Q: Which surface of the target does the binder cover? The target is a GatB/Yqey family protein from Katanobacteria, possibly just one domain of it: MTVAQIKLKLYEAQKGRDALRVSVLRYLLAAINNAEIAFRTQGKMLGAADVESIIEKQIEQRVDSIQSYKAGNRQDLVDNEAAEMRILKELLDDAQ

The starting design is a 90-residue minibinder: QSKFSLTKKEAEKLLKSISKELAKEFKKNGPDPSTKAAFRHGYRQISALIEALSDDEDLSEEELKEKEEARQIIQNRKKYFEELIKILFQ

Predicted starting complex, target first:
Amino acid sequence: MTVAQIKLKLYEAQKGRDALRVSVLRYLLAAINNAEIAFRTQGKMLGAADVESIIEKQIEQRVDSIQSYKAGNRQDLVDNEAAEMRILKELLDDAQ
Amino acid sequence: QSKFSLTKKEAEKLLKSISKELAKEFKKNGPDPSTKAAFRHGYRQISALIEALSDDEDLSEEELKEKEEARQIIQNRKKYFEELIKILFQ
């Protein structure tokens, strides 16, 4: 998965007025941008595997949030986190 | 093609809405795990606002200045929420 592919998916989500997907992809791109800056400081380039690791970390964060929302009986928030997580998993599946 | 970035005014409105929703969650549920997760979600939304303010090409000097001012306000709010999460939900 490349940054260019993610930016294309953001553009398509904006055209389709998919507000949730836009939000997820913007947050992902912010994390990738921060990682690029950190890599450049070390003389490294961010690769596709690094992008996939960032996506996997964001999925893990949402798994944690789902458990917290279930503990609080907040099914509405569980459903929202699950929808965001599905978007991120689609990105990993597209990489294959 | 229309721009997909946010204006300063749009971003400030969304930041206010996000902050208001988080305050409501805290008042209702206090510092429990579901409130912590809601604050982390709000942090993601605020981070996405910074990306939504990304400069497009062809912006005027005035537009660039306005976006940078908004970006700084939102960045300060993001740092504030990051510290709140650490303090309230250790």
């Amino acid at each position: 998965m490349t940054v260019a592919q993610i930016k294309l998916k953001l553009y398509e989500a904006q055209k389709g007025r998919d507000a949730l997907r836009v939000s997820v992809l913007r947050y992902l791109l912010a994390a990738i941008n921060n990682a690029e800056i950190a890599f450049r400081t070390q003389g490294k380039m961010l690769g596709a595997a690094d992008v996939e690791s960032i996506i996997e970390k964001q999925i893990e964060q949402r798994v944690d949030s789902i458990q917290s929302y279930k503990a609080g009986n907040r099914q509405d928030l569980v459903d929202n986190e699950a929808a965001e997580m599905r978007i991120l998993k689609e990105l990993l599946d597209d990489a294959q | 093609q229309s721009k997909f970035s946010l204006t300063k005014k749009e971003a400030e409105k969304l930041l206010k809405s996000i902050s208001k929703e988080l305050a409501k969650e805290f008042k209702k549920n206090g510092p429990d795990p579901s409130t912590k997760a809601a604050f982390r979600h709000g942090y993601r939304q605020i981070s996405a606002l910074i990306e939504a303010l990304s400069d497009d090409e062809d912006l005027s000097e005035e537009e660039l200045k306005e976006k940078e001012e908004a970006r700084q306000i939102i960045q300060n709010r993001k740092k504030y929420f990051e510290e709140l999460i650490k303090i309230l939900f250790q």

A: It covers a mostly helical face, where target Y27 and Y69 lie among charged residues such as R26, R62, R74, E81 and E84. The binder's second helix makes most of the contacts. All structures and binding outcomes here are computed predictions, not measurements. Each design is compared with the reference, the best one so far, and changes are always in the binder.

Q: Should S2N with S34A go into the next round?

A: Yes; the pair seems to boost predicted binding greatly, and becomes the reference. Position 34, in the second helix, rests against target Y69 before and after, while loop position 2 makes no lasting contact. Binder E51 also gains a hydrogen bond to target N33. Alanine may suit the helix and the aromatic neighbor better, but neither change is tested alone.

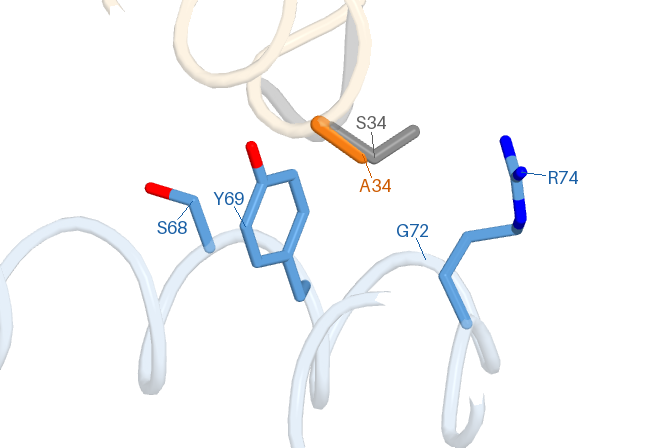
S34A near target S68, Y69, G72 and R74, with the old side chain gray, the new one orange and target residues blue. Only one of the repeated predictions is pictured each time, with dashes for its possible hydrogen bonds; a bond that most other predictions lack is treated as absent in the text.

Q: Would swapping the reference for the F4Y, E51Y variant improve it?

A: No, a large predicted setback, with no reliable placement on the target. In the reference, loop residue F4 lies against target Y11, Q14 and K15, while E51 touches target R26 and A30 and hydrogen-bonds to N33. Either change could be responsible.

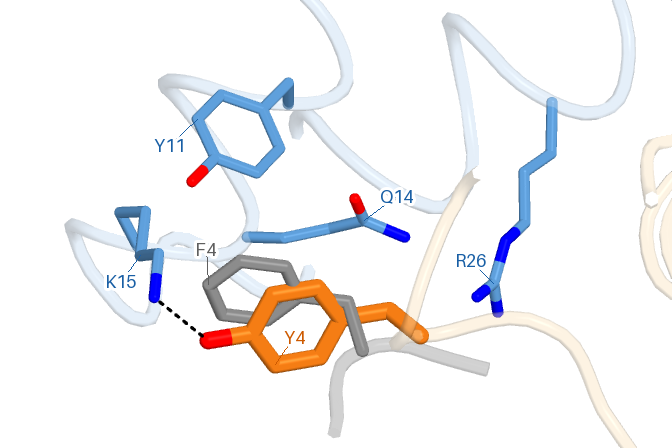
F4Y near target Y11, Q14, K15 and R26.

Q: Do F4I, E25Y and E51D together cost us anything?

A: Yes, much predicted binding is lost, and the pose is again uncertain. The changes remove F4's ring, shorten E51 and take away the charge that pairs E25, in the first helix, with target R74. Their effects cannot be separated.

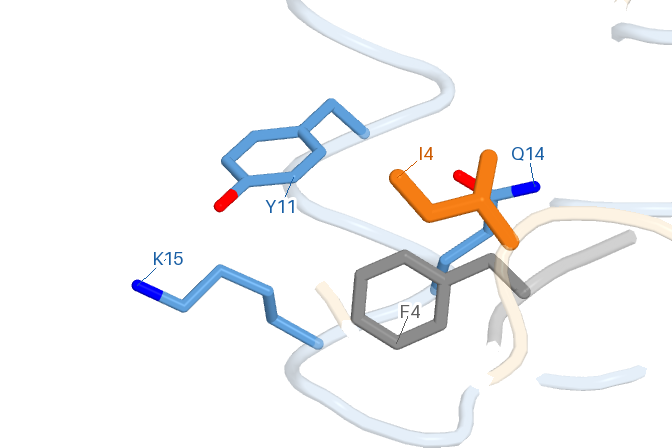
F4I, laid onto the earlier design's pose, near target Y11, Q14 and K15.

Q: Is the S47A, D55E, Q75E variant predicted to bind more strongly?

A: Yes, it appears stronger, and becomes the reference. D55 has no stable contact, whereas the longer E55 hydrogen-bonds to target Q14 and forms a salt bridge with R26. Position 47 stays against target Y27, and position 75 makes no steady contact. The extra reach is a plausible cause, though not isolated.

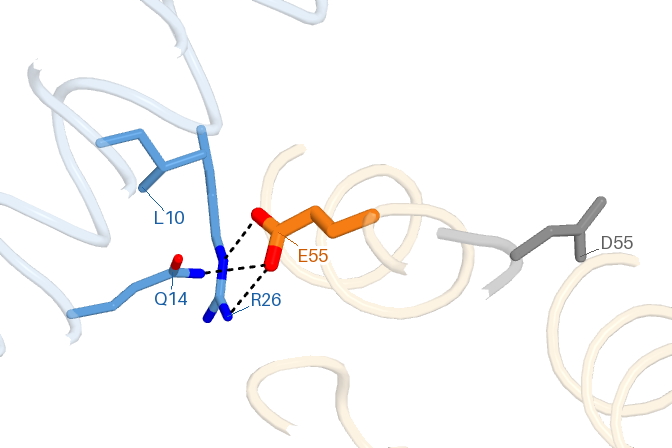
D55E near target L10, Q14 and R26, with the old binder laid onto the new pose.

Q: Is A37G an upgrade over the reference?

A: No, it's a large predicted downgrade. Glycine keeps the backbone hydrogen bond to target Y69 but loses alanine's packing against S65 and Y69. Binder A34 newly touches target R74, which evidently does not compensate. The methyl group probably matters, and glycine may also loosen the helix.

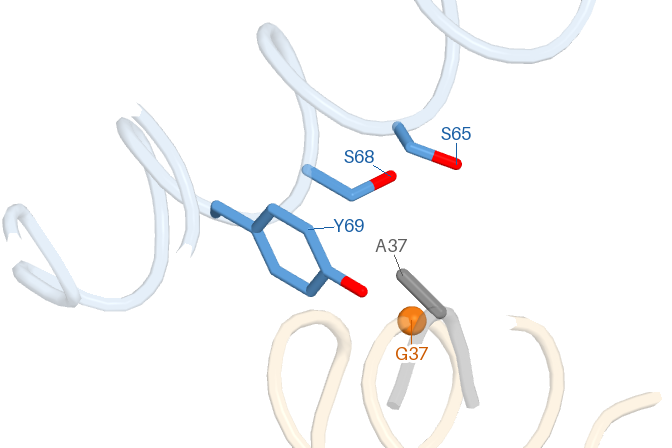
A37G near target S65, S68 and Y69.

Q: What does A34L do to target engagement?

A: Probably much weaker engagement. Leucine sits against target Y69 just as alanine does, so the contacts offer no explanation. There may be too little room for it.

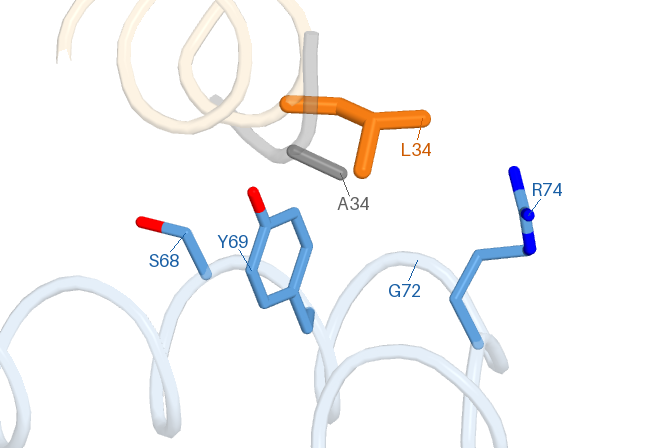
A34L near target S68, Y69, G72 and R74.

Q: Should A47V go into the next round?

A: Yes; it seems to boost predicted binding, and becomes the reference. Both residues meet target Y27, and valine presumably covers the ring with more nonpolar surface. Binder F4 meanwhile loses its packing with target Y11, Q14 and K15, so that packing appears dispensable here.

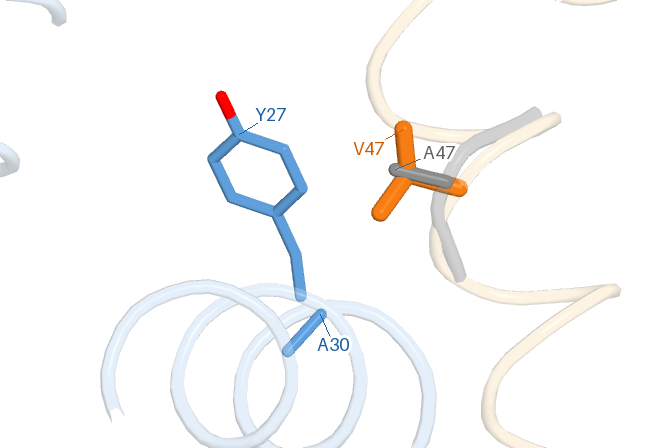
A47V near target Y27 and A30.

Q: Would the N2A, P33A, A34E variant improve on the reference?

A: No, a large predicted setback, without a dependable pose. In the reference, N2 has no steady contact, P33 only grazes target S68, and A34 rests on Y69. A bigger, charged residue at 34 may fit badly, but losing the proline could also matter.

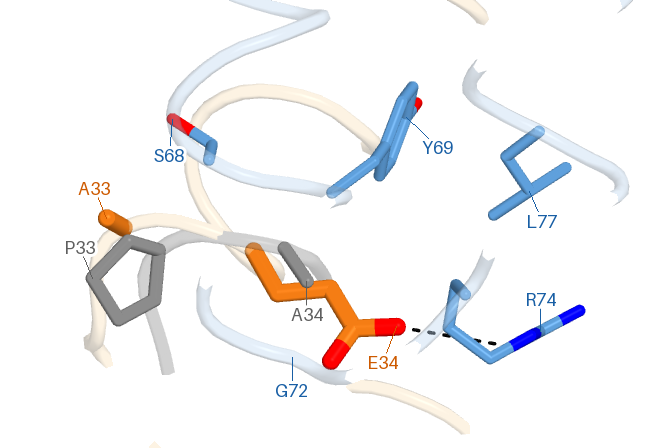
A34E and P33A near target S68, Y69, G72, R74 and L77.

Q: Do A34I and A38P cost us anything?

A: Yes, predicted binding falls sharply, and no convincing pose emerges. Both original alanines meet target Y69, A38 through a backbone hydrogen bond. Isoleucine adds bulk and proline can distort a helix, so either might disrupt this patch.

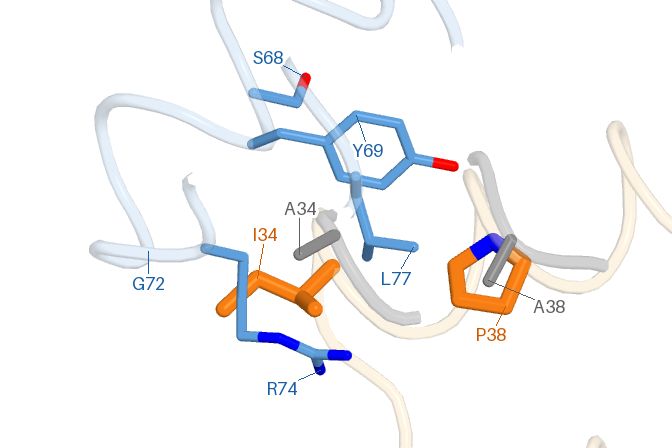
A34I and A38P near target S68, Y69, G72, R74 and L77.

Q: Is the E51Y, A70L variant predicted to bind more strongly?

A: Yes, it appears stronger, and becomes the reference. Y51 gives up the hydrogen bond to target N33 but keeps the packing against R26, L29 and A30, a surface that may suit a broad ring. Position 70, in the third helix, has no lasting contact, though it could contribute indirectly. E51Y's earlier poor showing may therefore reflect F4Y or the different background.

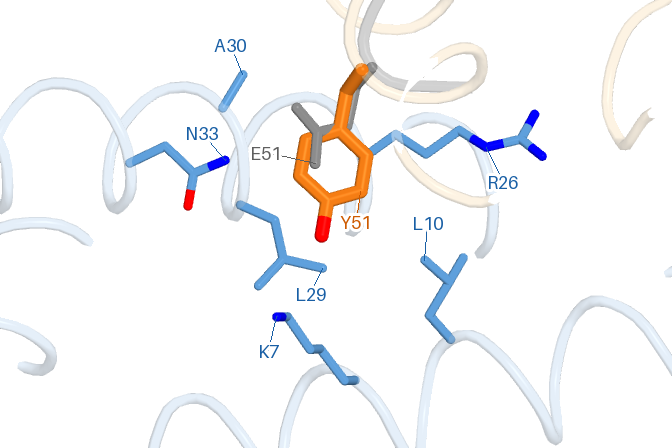
E51Y near target K7, L10, R26, L29, A30 and N33.

Q: Are F4H, A11L and H41R together an upgrade?

A: No, they're a predicted downgrade. Position 41 trades a hydrogen bond with target E84 for a salt bridge, while positions 4 and 11 hold no steady contact before or after. The contacts do not account for the decline.

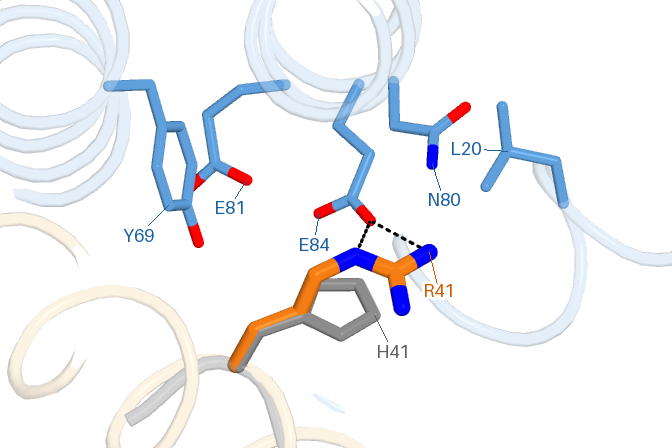
H41R near target L20, Y69, N80, E81 and E84.

Q: What do S19L and A38D do to engagement?

A: Probably much weaker engagement. D38 keeps the backbone hydrogen bond to target Y69 and adds another hydrogen bond to it, packing against it and a salt bridge with R74. Position 19 makes no stable contact. Stripping water from aspartate may cost more than those contacts return, or S19L may disturb the binder's fold.

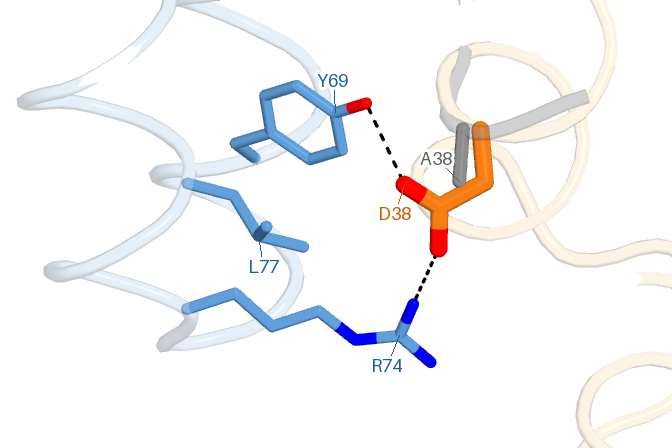
A38D near target Y69, R74 and L77.

Q: Should H41R alone go into the next round?

A: Optional; predicted binding seems unaffected, and the reference stays. Arginine replaces the hydrogen bond to target E84 with salt bridges to E81 and E84, and binder A48 picks up target S23. The earlier decline with H41R thus probably involves F4H or A11L.

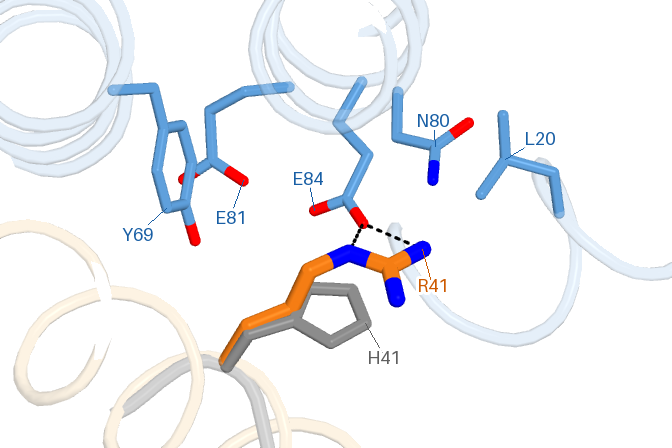
H41R near target L20, Y69, N80, E81 and E84.

Q: Would the E10K, L14E variant improve on the reference?

A: No, it's predicted to be a lateral change, so it is not kept. Both positions lie in the first helix, away from the target, which probably explains the tolerance.

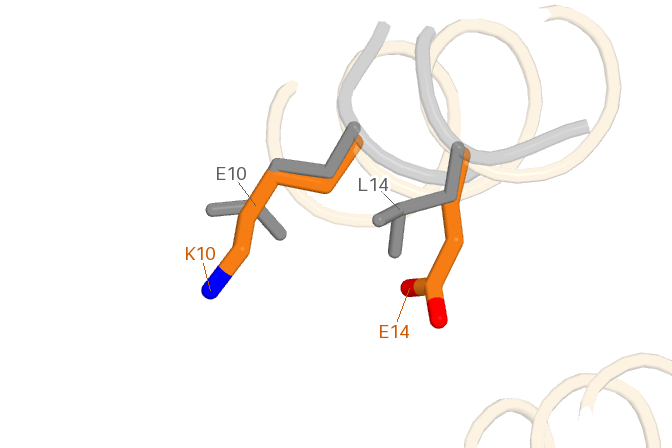
E10K and L14E, with no target residue near enough to draw.

Q: Does V47A cost us anything?

A: Yes, predicted binding drops. Alanine still touches target Y27, but with less surface. This mirrors A47V and supports valine as the better fit.

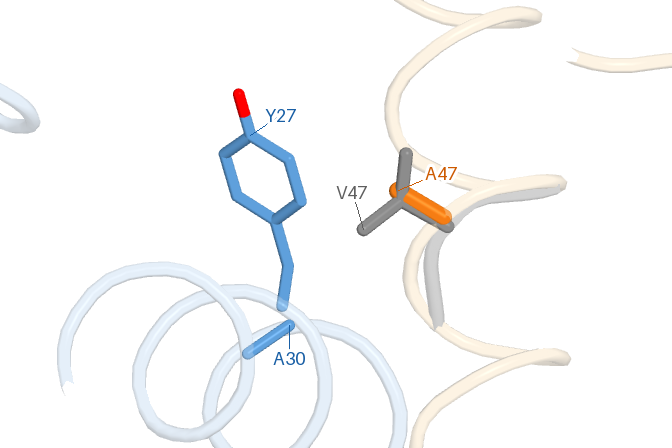
V47A near target Y27 and A30.

Q: Is the A38D, H41R, L64K variant predicted to bind more strongly?

A: No, it appears weaker. D38 adds a hydrogen bond to target Y69, but R41 loses the link to E84 and only brushes Y69, L77, N80 and E81. Position 64 has no steady contact. Both designs with D38 fare worse, although neither isolates it.

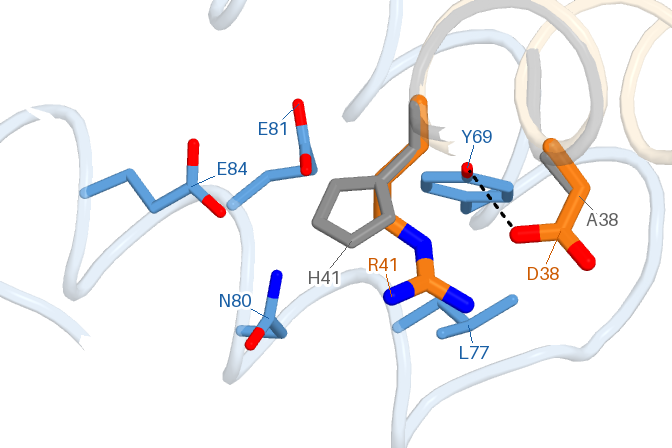
H41R and A38D near target Y69, L77, N80, E81 and E84.

Q: Are S5V, A37V and E55M together an upgrade?

A: No, they're a large predicted downgrade. M55 touches target L10 but gives up the hydrogen bond to Q14 and the salt bridge with R26. V37 keeps alanine's contacts with target S65 and Y69, and loop position 5 still only skims Q14 and R26. Lost polar bonds or crowding at 37 could be the cause.

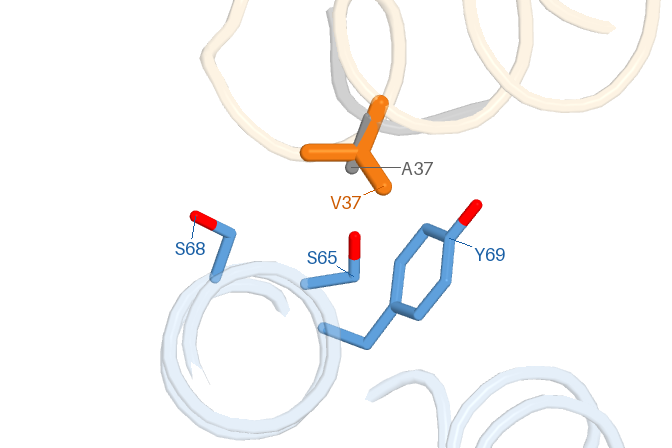
A37V near target S65, S68 and Y69.

Q: Which design is best overall?

A: The reference reached with E51Y and A70L. It carries S2N, S34A, S47V, E51Y, D55E, A70L and Q75E, and is predicted to bind far better than the start, with a confidently modelled interface. Its sequence is: QNKFSLTKKEAEKLLKSISKELAKEFKKNGPDPATKAAFRHGYRQIVALIYALSEDEDLSEEELKEKEELRQIIENRKKYFEELIKILFQ

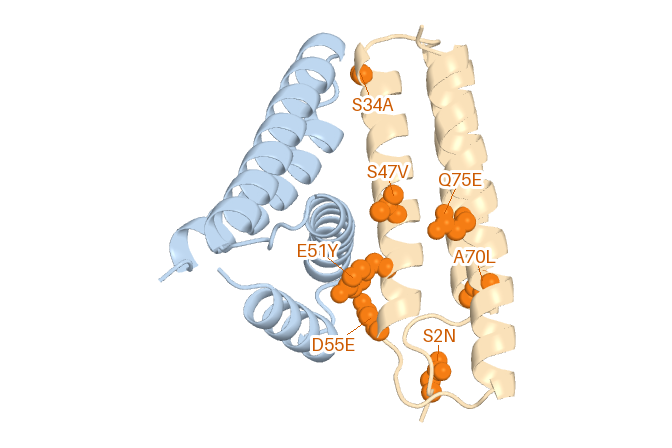
The whole final complex, with the target pale blue, the binder pale orange and side chains differing from the start as orange spheres.

Q: What does this target want from a binder?

A: The predictions favor a helix with small side chains facing target Y69: alanine at binder positions 34, 37 and 38. Farther along, they favor valine at 47 against target Y27, and apparently tyrosine at 51 across R26, L29 and A30, with binder A48 and A52 also against R26. Single changes give the firmest evidence at 34, 37 and 47.

Polar contacts complete the modelled interface. Binder E55 reaches target Q14 and R26, E25 pairs with target R74, and histidine or arginine at 41 meets target E84. Binder R44, never varied, lies against target Y27 and R62 and bridges to E81 and E84.

The predictions argue against leucine at 34, glycine at 37 and shrinking V47. Less certainly, they disfavor other large residues at 34 or 37, proline or aspartate at 38, and removing the acid at 55. Extra salt bridges alone do not ensure better predicted binding.